# Minibinder edits along the strands of CheX

The binder covered a patch of β-strands and loops on the chemotaxis protein CheX, from unclassified Armatimonadota, and reached onto a neighbouring helix. All structures and binding effects reported here were predicted; none were measured.

Target sequence: MKVEFVAPFAEATSAVAEMMMGAKPTRGQLSAKPELFTALPVNILCGVNGDLEGLVMYSMSKDTALAIASLMMGAPSRVFDQLVASAISELGNMITGSSSSIFAGQGVICNITPPTLVRGNSIRISTFNTPTLVIPLIFEGVGQIEVNVSLRDTKIALAAA

Starting binder, 75 residues: RRRPRFEFDEEEDEDLSPENRRAARRQREFLRRSRIETDDPEIEVTLLRRKSKDDEGGGWEYVRAVNVDGVLRAR

Backbone model:
């Protein structure tokens, strides 16, 4: 897993969050995990294929998801409903799409899937047994989004075929 | 721990544009290939896909999937 696969997501997250929420996040300490695991209850998954393959996951607490949706809609949300799901999923979709555009500018072409929202506890996700890099993004007074990136260069996988 | 599987009714895709149908198919293939494992029997999955812009202005459609005996089904 290369650190340069993470930078477009961090840049895109800052830009999209500023645009959609009027809030600029602070980046927490980058960490690595041997696999993709989350104890957080709200998770947005976007699959990636093309020159890179794997997934990106945006994980947060329920309270953080409600706070973010409230900022995006300009009105308070107290119940995780379809509007909250839509707001959080669109945020994830926009960050992943903006990241894809940054990669395209570097000559790296990827397709992304529509977002999949997974709510629950103790979720483990694997696609290629690829290590995961995690960037915490901290929104003062709101909460934190963990951006989980588990991507690999597809040309390495083609050699195994 | 449990490993949910996904079952989808492709007839729900027939109103989508060709591009959105391809995107929905990529999403389903991604989910089938992914190994989602959890101890939580109450896991909820919501699939979000973009409708045709010509008819509905380009919004997201929500297809909720629920865990039924270890199989996630669209609702």
């Amino acid at each position: 897993m290369k650190v340069e696969f993470v930078a477009p997501f961090a840049e895109a997250t800052s830009a999209v969050a500023e645009m959609m929420m009027g809030a600029k996040p602070t980046r927490g300490q980058l960490s690595a995990k041997p696999e993709l695991f989350t104890a957080l209850p709200v998770n947005i998954l976007c699959g990636v294929n093309g020159d890179l393959e794997g997934l990106v996951m945006y994980s947060m607490s329920k309270d953080t998801a409600l706070a973010i949706a409230s900022l995006m809609m300009g009105a308070p949300s107290r119940v995780f409903d379809q509007l909250v799901a839509s707001a959080i999923s669109e945020l994830g979709n926009m960050i992943t799409g903006s990241s894809s555009s940054i990669f395209a500018g570097q000559g790296v072409i990827c397709n992304i899937t529509p977002p999949t929202l997974v709510r629950g506890n103790s979720i483990r996700i694997s696609t290629f047994n690829t290590p995961t890099l995690v960037i915490p993004l901290i929104f003062e007074g709101v909460g934190q989004i963990e951006v989980n990136v588990s991507l690999r260069d597809t040309k390495i996988a083609l050699a195994a075929a | 721990r449990r490993r949910p599987r996904f079952e989808f009714d492709e007839e729900e895709d027939e109103d989508l544009s060709p591009e959105n149908r391809r995107a929905a198919r990529r999403q389903r293939e991604f989910l089938r290939r992914s190994r989602i494992e959890t101890d939580d029997p109450e896991i909820e999955v919501t699939l979000l896909r973009r409708k045709s812009k010509d008819d509905e202005g380009g919004g997201w459609e929500y297809v909720r999937a629920v865990n039924v005996d270890g199989v996630l089904r669209a609702r």

The binder's second strand paired with the backbone of CheX Arg124 and Ser126, and its third with CheX Pro115, Leu117 and Arg119. Its first helix lay across CheX Leu45, Leu55 and Pro114. Below, target residues are labelled CheX, and all others belong to the binder. Each candidate was made from the running best, initially the starting binder, and compared with it.

## Gln27Lys and Glu37Gly

Gln27Lys with Glu37Gly underperformed badly in silico, and no reliable complex emerged. Gln27, in the first helix, had hydrogen-bonded to CheX Thr116 and the backbone of CheX Pro114 and Pro115. Lysine cannot both donate and accept hydrogen bonds as an amide does, and glycine may have loosened the second strand.

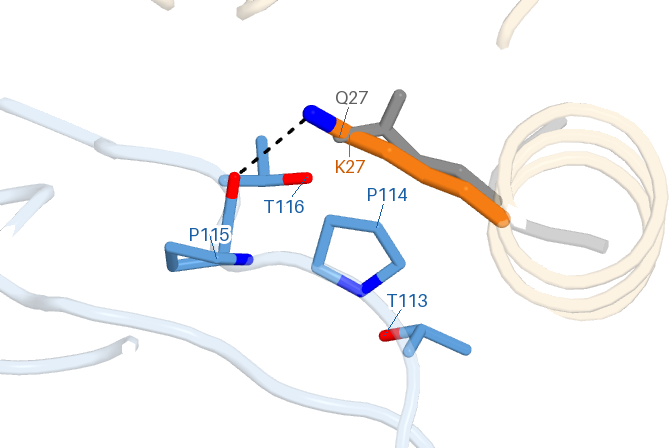
Gln27Lys beside CheX Thr113 to Thr116, with the old side chain gray, the new one orange and target residues blue. The close-ups each come from a single predicted structure, whose polar contacts are dashed; the text follows the consensus of the predictions, so the two can differ.

## Ser34Leu and Trp60Phe

The loop edits Ser34Leu and Trp60Phe left predicted affinity about level and were not kept. Leu34 gained contact with CheX Leu45 and Ile125, while Ile36 lost the latter. Phe60 gave up tryptophan's hydrogen bond to CheX Glu90 and its packing against CheX Pro114 and Pro115. These changes may have cancelled.

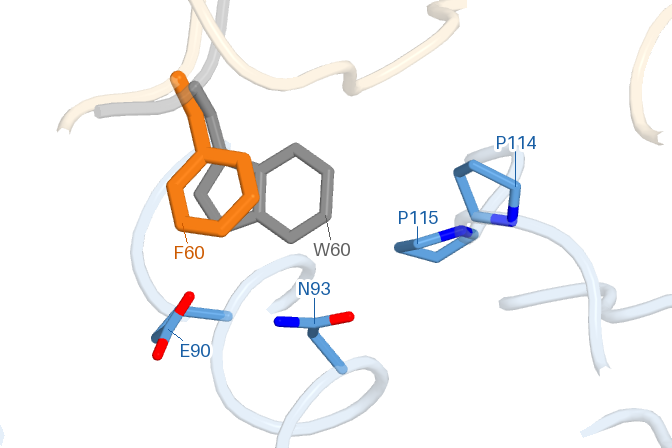
Trp60Phe among CheX Glu90, Asn93, Pro114 and Pro115.

## Ile36Tyr and Ile43Gln

Ile36Tyr and Ile43Gln brought a large predicted loss, leaving the binder's placement uncertain. Ile36, in the second strand, had rested on CheX Ile125, and loop residue Ile43 on CheX Val118 and Ile123. A bulky ring or a polar amide may have suited this greasy surface poorly.

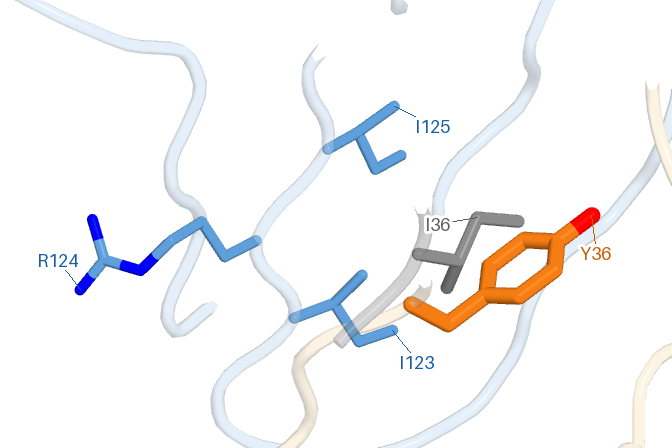
Ile36Tyr, overlaid on the earlier pose, near CheX Ile123, Arg124 and Ile125.

## Gln27Asp and Leu31Tyr

With Gln27Asp and Leu31Tyr, predicted affinity was far lower. Both helix positions had contacted CheX Thr116. Aspartate is short and cannot donate hydrogen bonds to backbone carbonyls, and tyrosine may have crowded the site, but there was no dependable structure to confirm either idea.

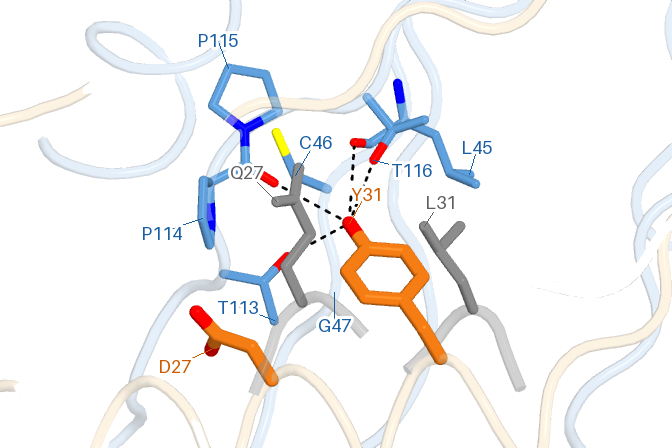
Leu31Tyr and Gln27Asp with CheX Leu45 to Gly47 and Thr113 to Thr116.

## Arg35His and Ile43Phe

Arg35His with Ile43Phe performed much like the running best in silico and was set aside. His35 preserved the backbone bond to CheX Ser126, which needs no particular side chain. Phe43 lost the packing on CheX Val118 and Ile123, though Thr38 now met the latter and perhaps compensated.

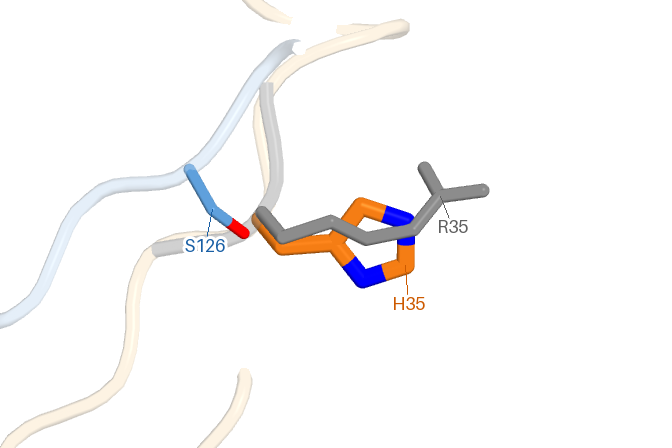
Arg35His next to CheX Ser126.

## Gln27Leu and Leu48Trp

The candidate carrying Gln27Leu and Leu48Trp suffered a large predicted loss and could not be placed with confidence. Leucine removed the hydrogen-bonding amide at position 27. In the third strand, tryptophan may have been too large for the space Leu48 had filled against CheX Ser89 and Pro115.

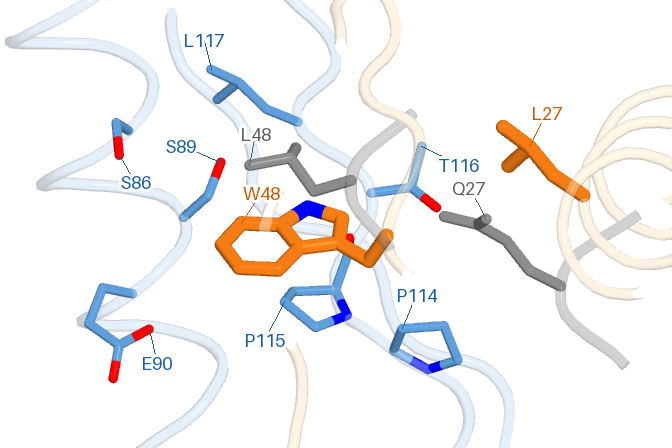
Leu48Trp and Gln27Leu near CheX Ser89 and Pro114 to Leu117.

## Ile43Tyr and Trp60Phe

Ile43Tyr and Trp60Phe made little difference to predicted affinity, so the running best stood. Both new rings only grazed the target, Leu48 lost its packing on CheX Pro115, and Tyr62 lost contacts with CheX Ser86. The thinner interface did not explain the level result.

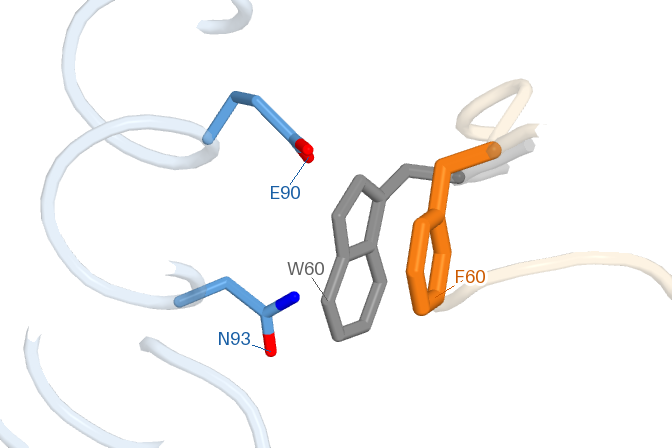
Trp60Phe beside CheX Glu90 and Asn93, with the old binder overlaid on the new pose.

## Gln27Pro, Arg33Glu and Ile36Ala

Together, Gln27Pro, Arg33Glu and Ile36Ala underperformed heavily in silico, yielding no trustworthy complex. Proline removed the amide and probably disturbed the helix, while alanine offered less surface to CheX Ile125. The charge reversal fell on a helix residue that had only brushed the target.

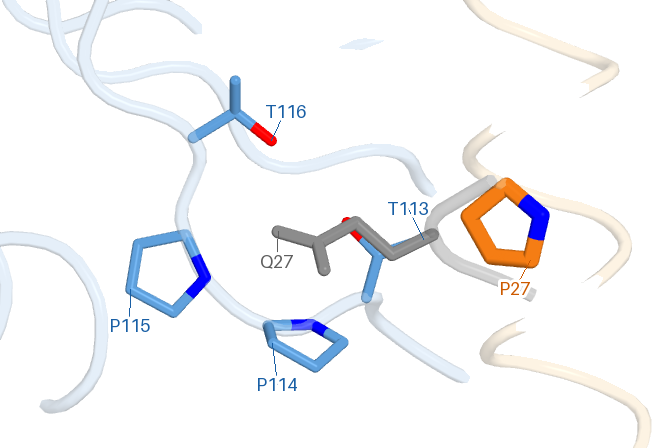
Gln27Pro, overlaid on the earlier pose, by CheX Thr113 to Thr116.

## Gln27His and Ile43Ser

After Gln27His and Ile43Ser, predicted affinity was lower and the binding geometry unresolved. Histidine can hydrogen-bond, but its rigid ring may have fitted less well beside CheX Pro114. Serine offered little to the hydrophobic CheX Val118 and Ile123.

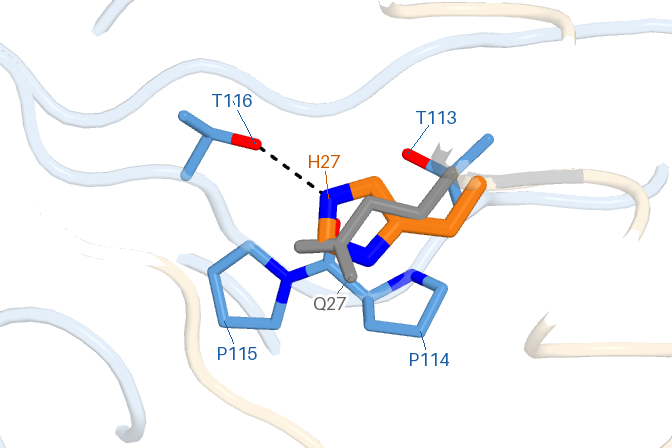
Gln27His alongside CheX Thr113 to Thr116.

## Glu11Ser and Glu44Asp

Glu11Ser with Glu44Asp outperformed the starting binder in silico and became the running best. Asp44, in the third strand, kept both the backbone bond and the salt bridge to CheX Arg119, possibly with less flexibility to lose on binding. Loop position 11 had no lasting target contact in either form. Elsewhere, Arg26 gained a hydrogen bond to the backbone of CheX Ile112, and Tyr62 reached CheX Ala85. Neither edit could be credited alone.

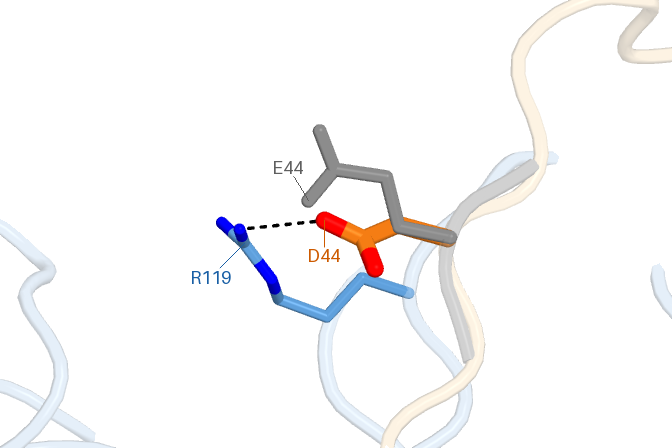
Glu44Asp next to CheX Arg119.

## Pro4Leu and Phe30Met

Pro4Leu and Phe30Met gave a predicted gain, and both were carried forward. In the helix, Met30 still lay against CheX Leu45 and Leu55 but lacked the ring's contacts with CheX Cys46, Gly47 and Thr113. Loop position 4 made no stable contact, so the interface did not account for the gain.

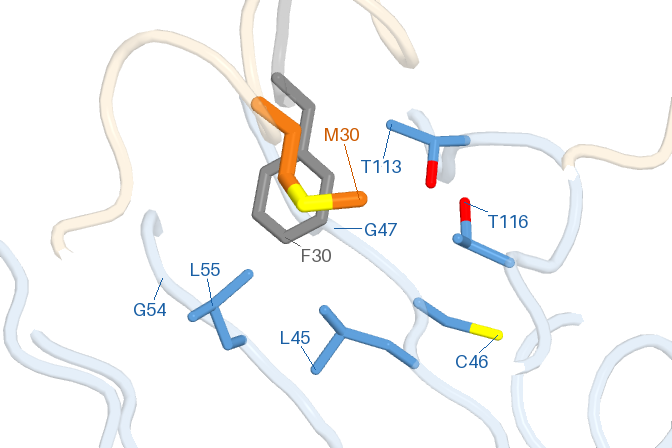
Phe30Met among CheX Leu45 to Gly47, Leu55 and Thr113.

## Arg33Leu, Arg35Ser and Ile43Gln

For Arg33Leu, Arg35Ser and Ile43Gln, predicted affinity was much lower. Leu33 scarcely reached CheX Phe128, on which arginine had rested, while Ser35 kept the strand pairing. Gln43 traded hydrophobic packing for a hydrogen bond to the backbone of CheX Arg119, and Asp40 lost its hold on CheX Asn121, suggesting that their loop sat less well.

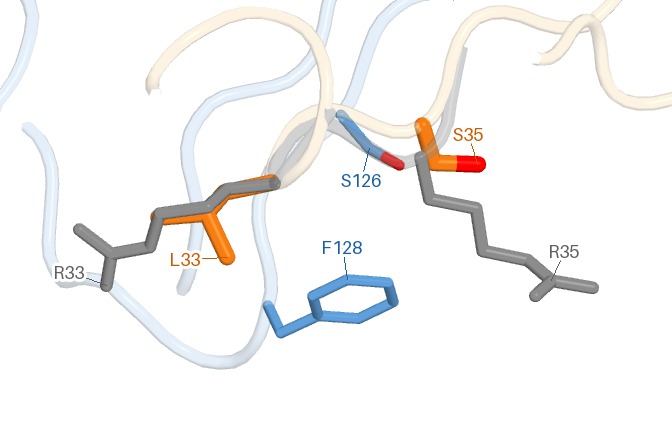
Arg35Ser and Arg33Leu near CheX Ser126 and Phe128, with the old binder overlaid on the new pose.

## Met30Lys, Glu37Phe and Asp39Asn

Met30Lys, Glu37Phe and Asp39Asn were roughly neutral in silico and were not adopted. Lys30 left CheX Leu45 but lay along CheX Gly47 and Leu55, hydrogen-bonding to CheX Asn49 and nearby backbone, which may have accommodated its charge. Phe37 kept the backbone bond to CheX Arg124 and added packing there. Loop position 39 remained peripheral.

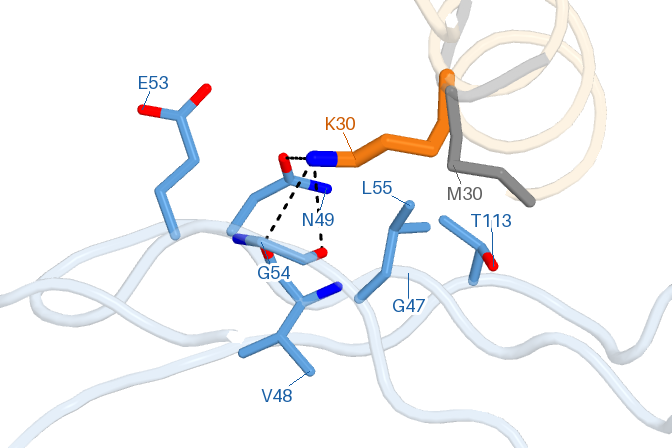
Met30Lys with CheX Gly47 to Asn49, Gly54 and Leu55.

## Arg35His, Glu37Lys and Trp60Phe

Combining Arg35His, Glu37Lys and Trp60Phe produced no clear predicted change, and the running best stayed. Both strand positions retained their backbone bonds, which probably explained the tolerance for a charge reversal. His35 added contact with CheX Phe128, while Phe60 touched CheX Glu90 without hydrogen-bonding to it.

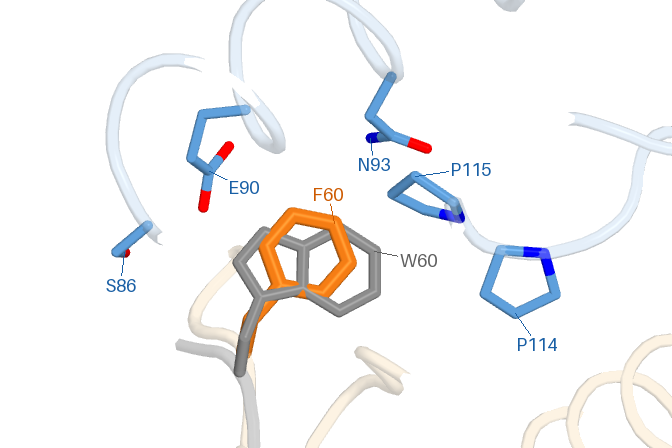
Trp60Phe near CheX Ser86, Glu90, Asn93, Pro114 and Pro115.

## Gln27Phe and Thr38Tyr

Gln27Phe and Thr38Tyr led to a steep predicted loss, with no convincing bound arrangement. Large rings replaced the amide by CheX Pro114 and a small loop residue that had hydrogen-bonded to the backbone of CheX Asn121. Crowding or missing hydrogen bonds at either site may have been responsible.

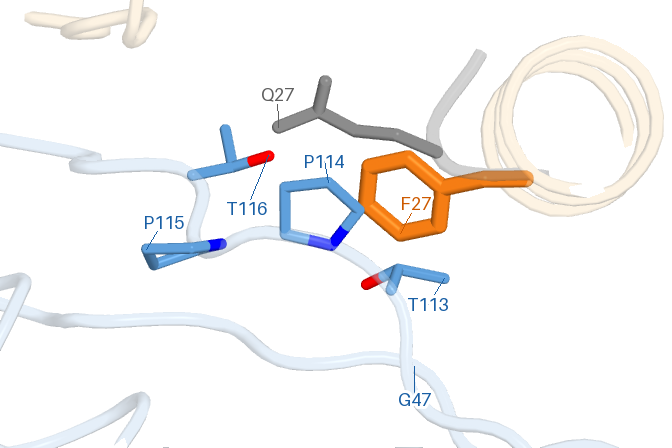
Gln27Phe, overlaid on the earlier pose, with CheX Gly47 and Thr113 to Thr116.

## Asp40Glu and Asp44Ile

Asp40Glu with Asp44Ile underperformed in silico. Ile44 held the backbone pairing with CheX Arg119 but could not form the salt bridge, and the longer Glu40 lost the hydrogen bond to the backbone of CheX Asn121. Either could have mattered, as could lost packing on CheX Val118 and Ala85.

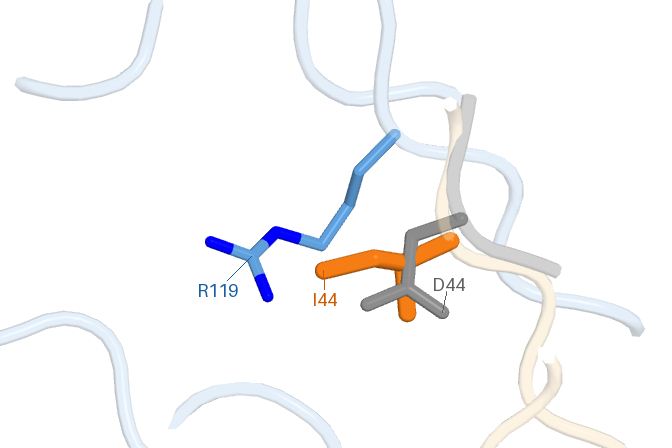
Asp44Ile beside CheX Arg119.

## Gln27His, Met30Asn and Trp60Tyr

With Gln27His, Met30Asn and Trp60Tyr, predicted affinity was sharply lower. His27 reproduced glutamine's hydrogen bonds except that to CheX Pro115. Asn30 withdrew from CheX Leu45 and Leu55, and Tyr60 engaged CheX Asn93 but left the prolines. The loss of nonpolar packing plausibly contributed.

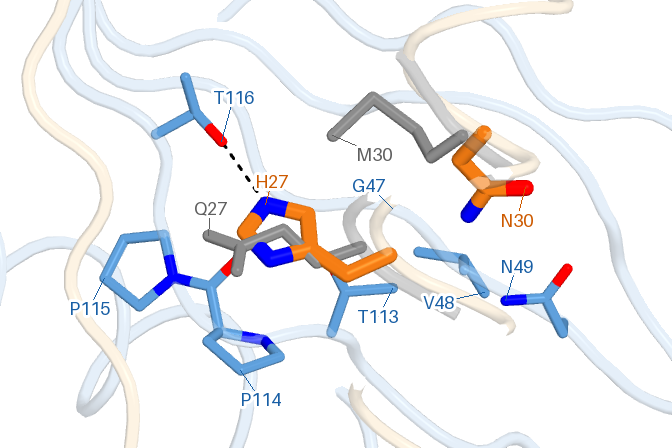
Gln27His and Met30Asn near CheX Gly47 to Asn49 and Thr113 to Thr116.

## Met30Phe, Leu48Gly and Trp60Leu

Met30Phe, Leu48Gly and Trp60Leu outperformed the running best in silico, and all were kept. The restored Phe30 spread over CheX Leu45, Cys46, Gly47, Leu55 and Phe128. Gly48 retained only the backbone bond to CheX Pro115, and Leu60 covered CheX Asn93, Pro114 and Pro115 without tryptophan's hydrogen bond. Gln27 exchanged its bonds to the target backbone for packing on CheX Thr113, while Ile36 reached CheX Val118. Smaller side chains may have let the binder settle differently, though no edit was tested alone.

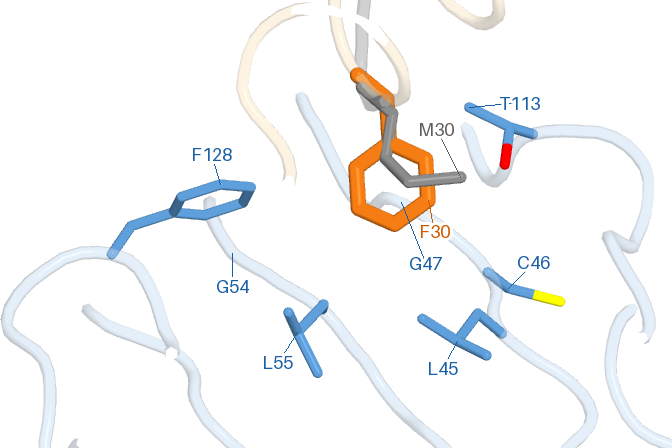
Met30Phe among CheX Leu45 to Gly47, Leu55 and Phe128.

## Ile43Ala and Thr46Leu

Ile43Ala and Thr46Leu resulted in a predicted loss and were dropped. In the third strand, Leu46 added packing on CheX Ala85 and Leu117, and elsewhere Gln27 recovered its hydrogen bonds. However, Ala43 no longer covered CheX Val118 and Ile123, and Leu60 slipped off CheX Pro114, which may have outweighed the additions.

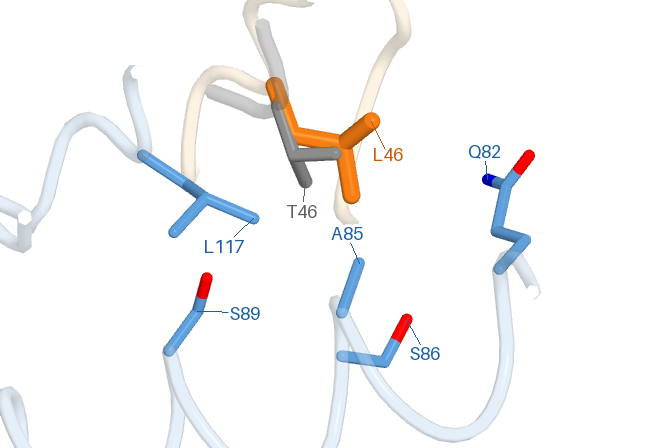
Thr46Leu with CheX Gln82, Ala85, Ser86, Ser89 and Leu117.

## The final design

The overall best carried Pro4Leu, Glu11Ser, Glu44Asp, Leu48Gly and Trp60Leu, with position 30 back at phenylalanine. Its predicted affinity was far higher than the starting binder's, and its interface was modelled with confidence.

Final sequence: RRRLRFEFDESEDEDLSPENRRAARRQREFLRRSRIETDDPEIDVTLGRRKSKDDEGGGLEYVRAVNVDGVLRAR

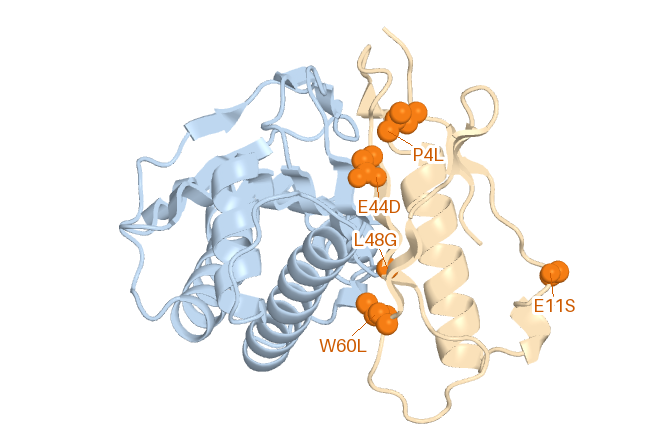
The final complex, with CheX pale blue, the binder pale orange and side chains that differ from the start as orange spheres.

## What CheX wanted from a binder

The predictions favored backbone pairing through binder positions 35, 37, 44, 46 and 48. Side chains at 35 and 37 could vary, whereas the best designs had aspartate at 44, facing CheX Arg119, and kept Thr38 and Asp40 by CheX Asn121.

They also favored glutamine at 27. Every candidate that replaced it underperformed in silico, though always with other edits present. Its fit may have mattered as much as its hydrogen bonds, which the final design lacked.

Nonpolar packing completed the preferred interface: phenylalanine or methionine at 30 against CheX Leu45 and Leu55, and isoleucines at 36 and 43 over CheX Val118, Ile123 and Ile125. Lysine at 30 and aromatic rings at 43 were tolerated in combination. Bulk was unnecessary at 48 and 60, where glycine and leucine served together.

Subject to the same caution about combined edits, the predictions argued against replacing Gln27 or Ile36, removing the acid at 44, and placing asparagine at 30, tryptophan at 48, or alanine, serine or glutamine at 43.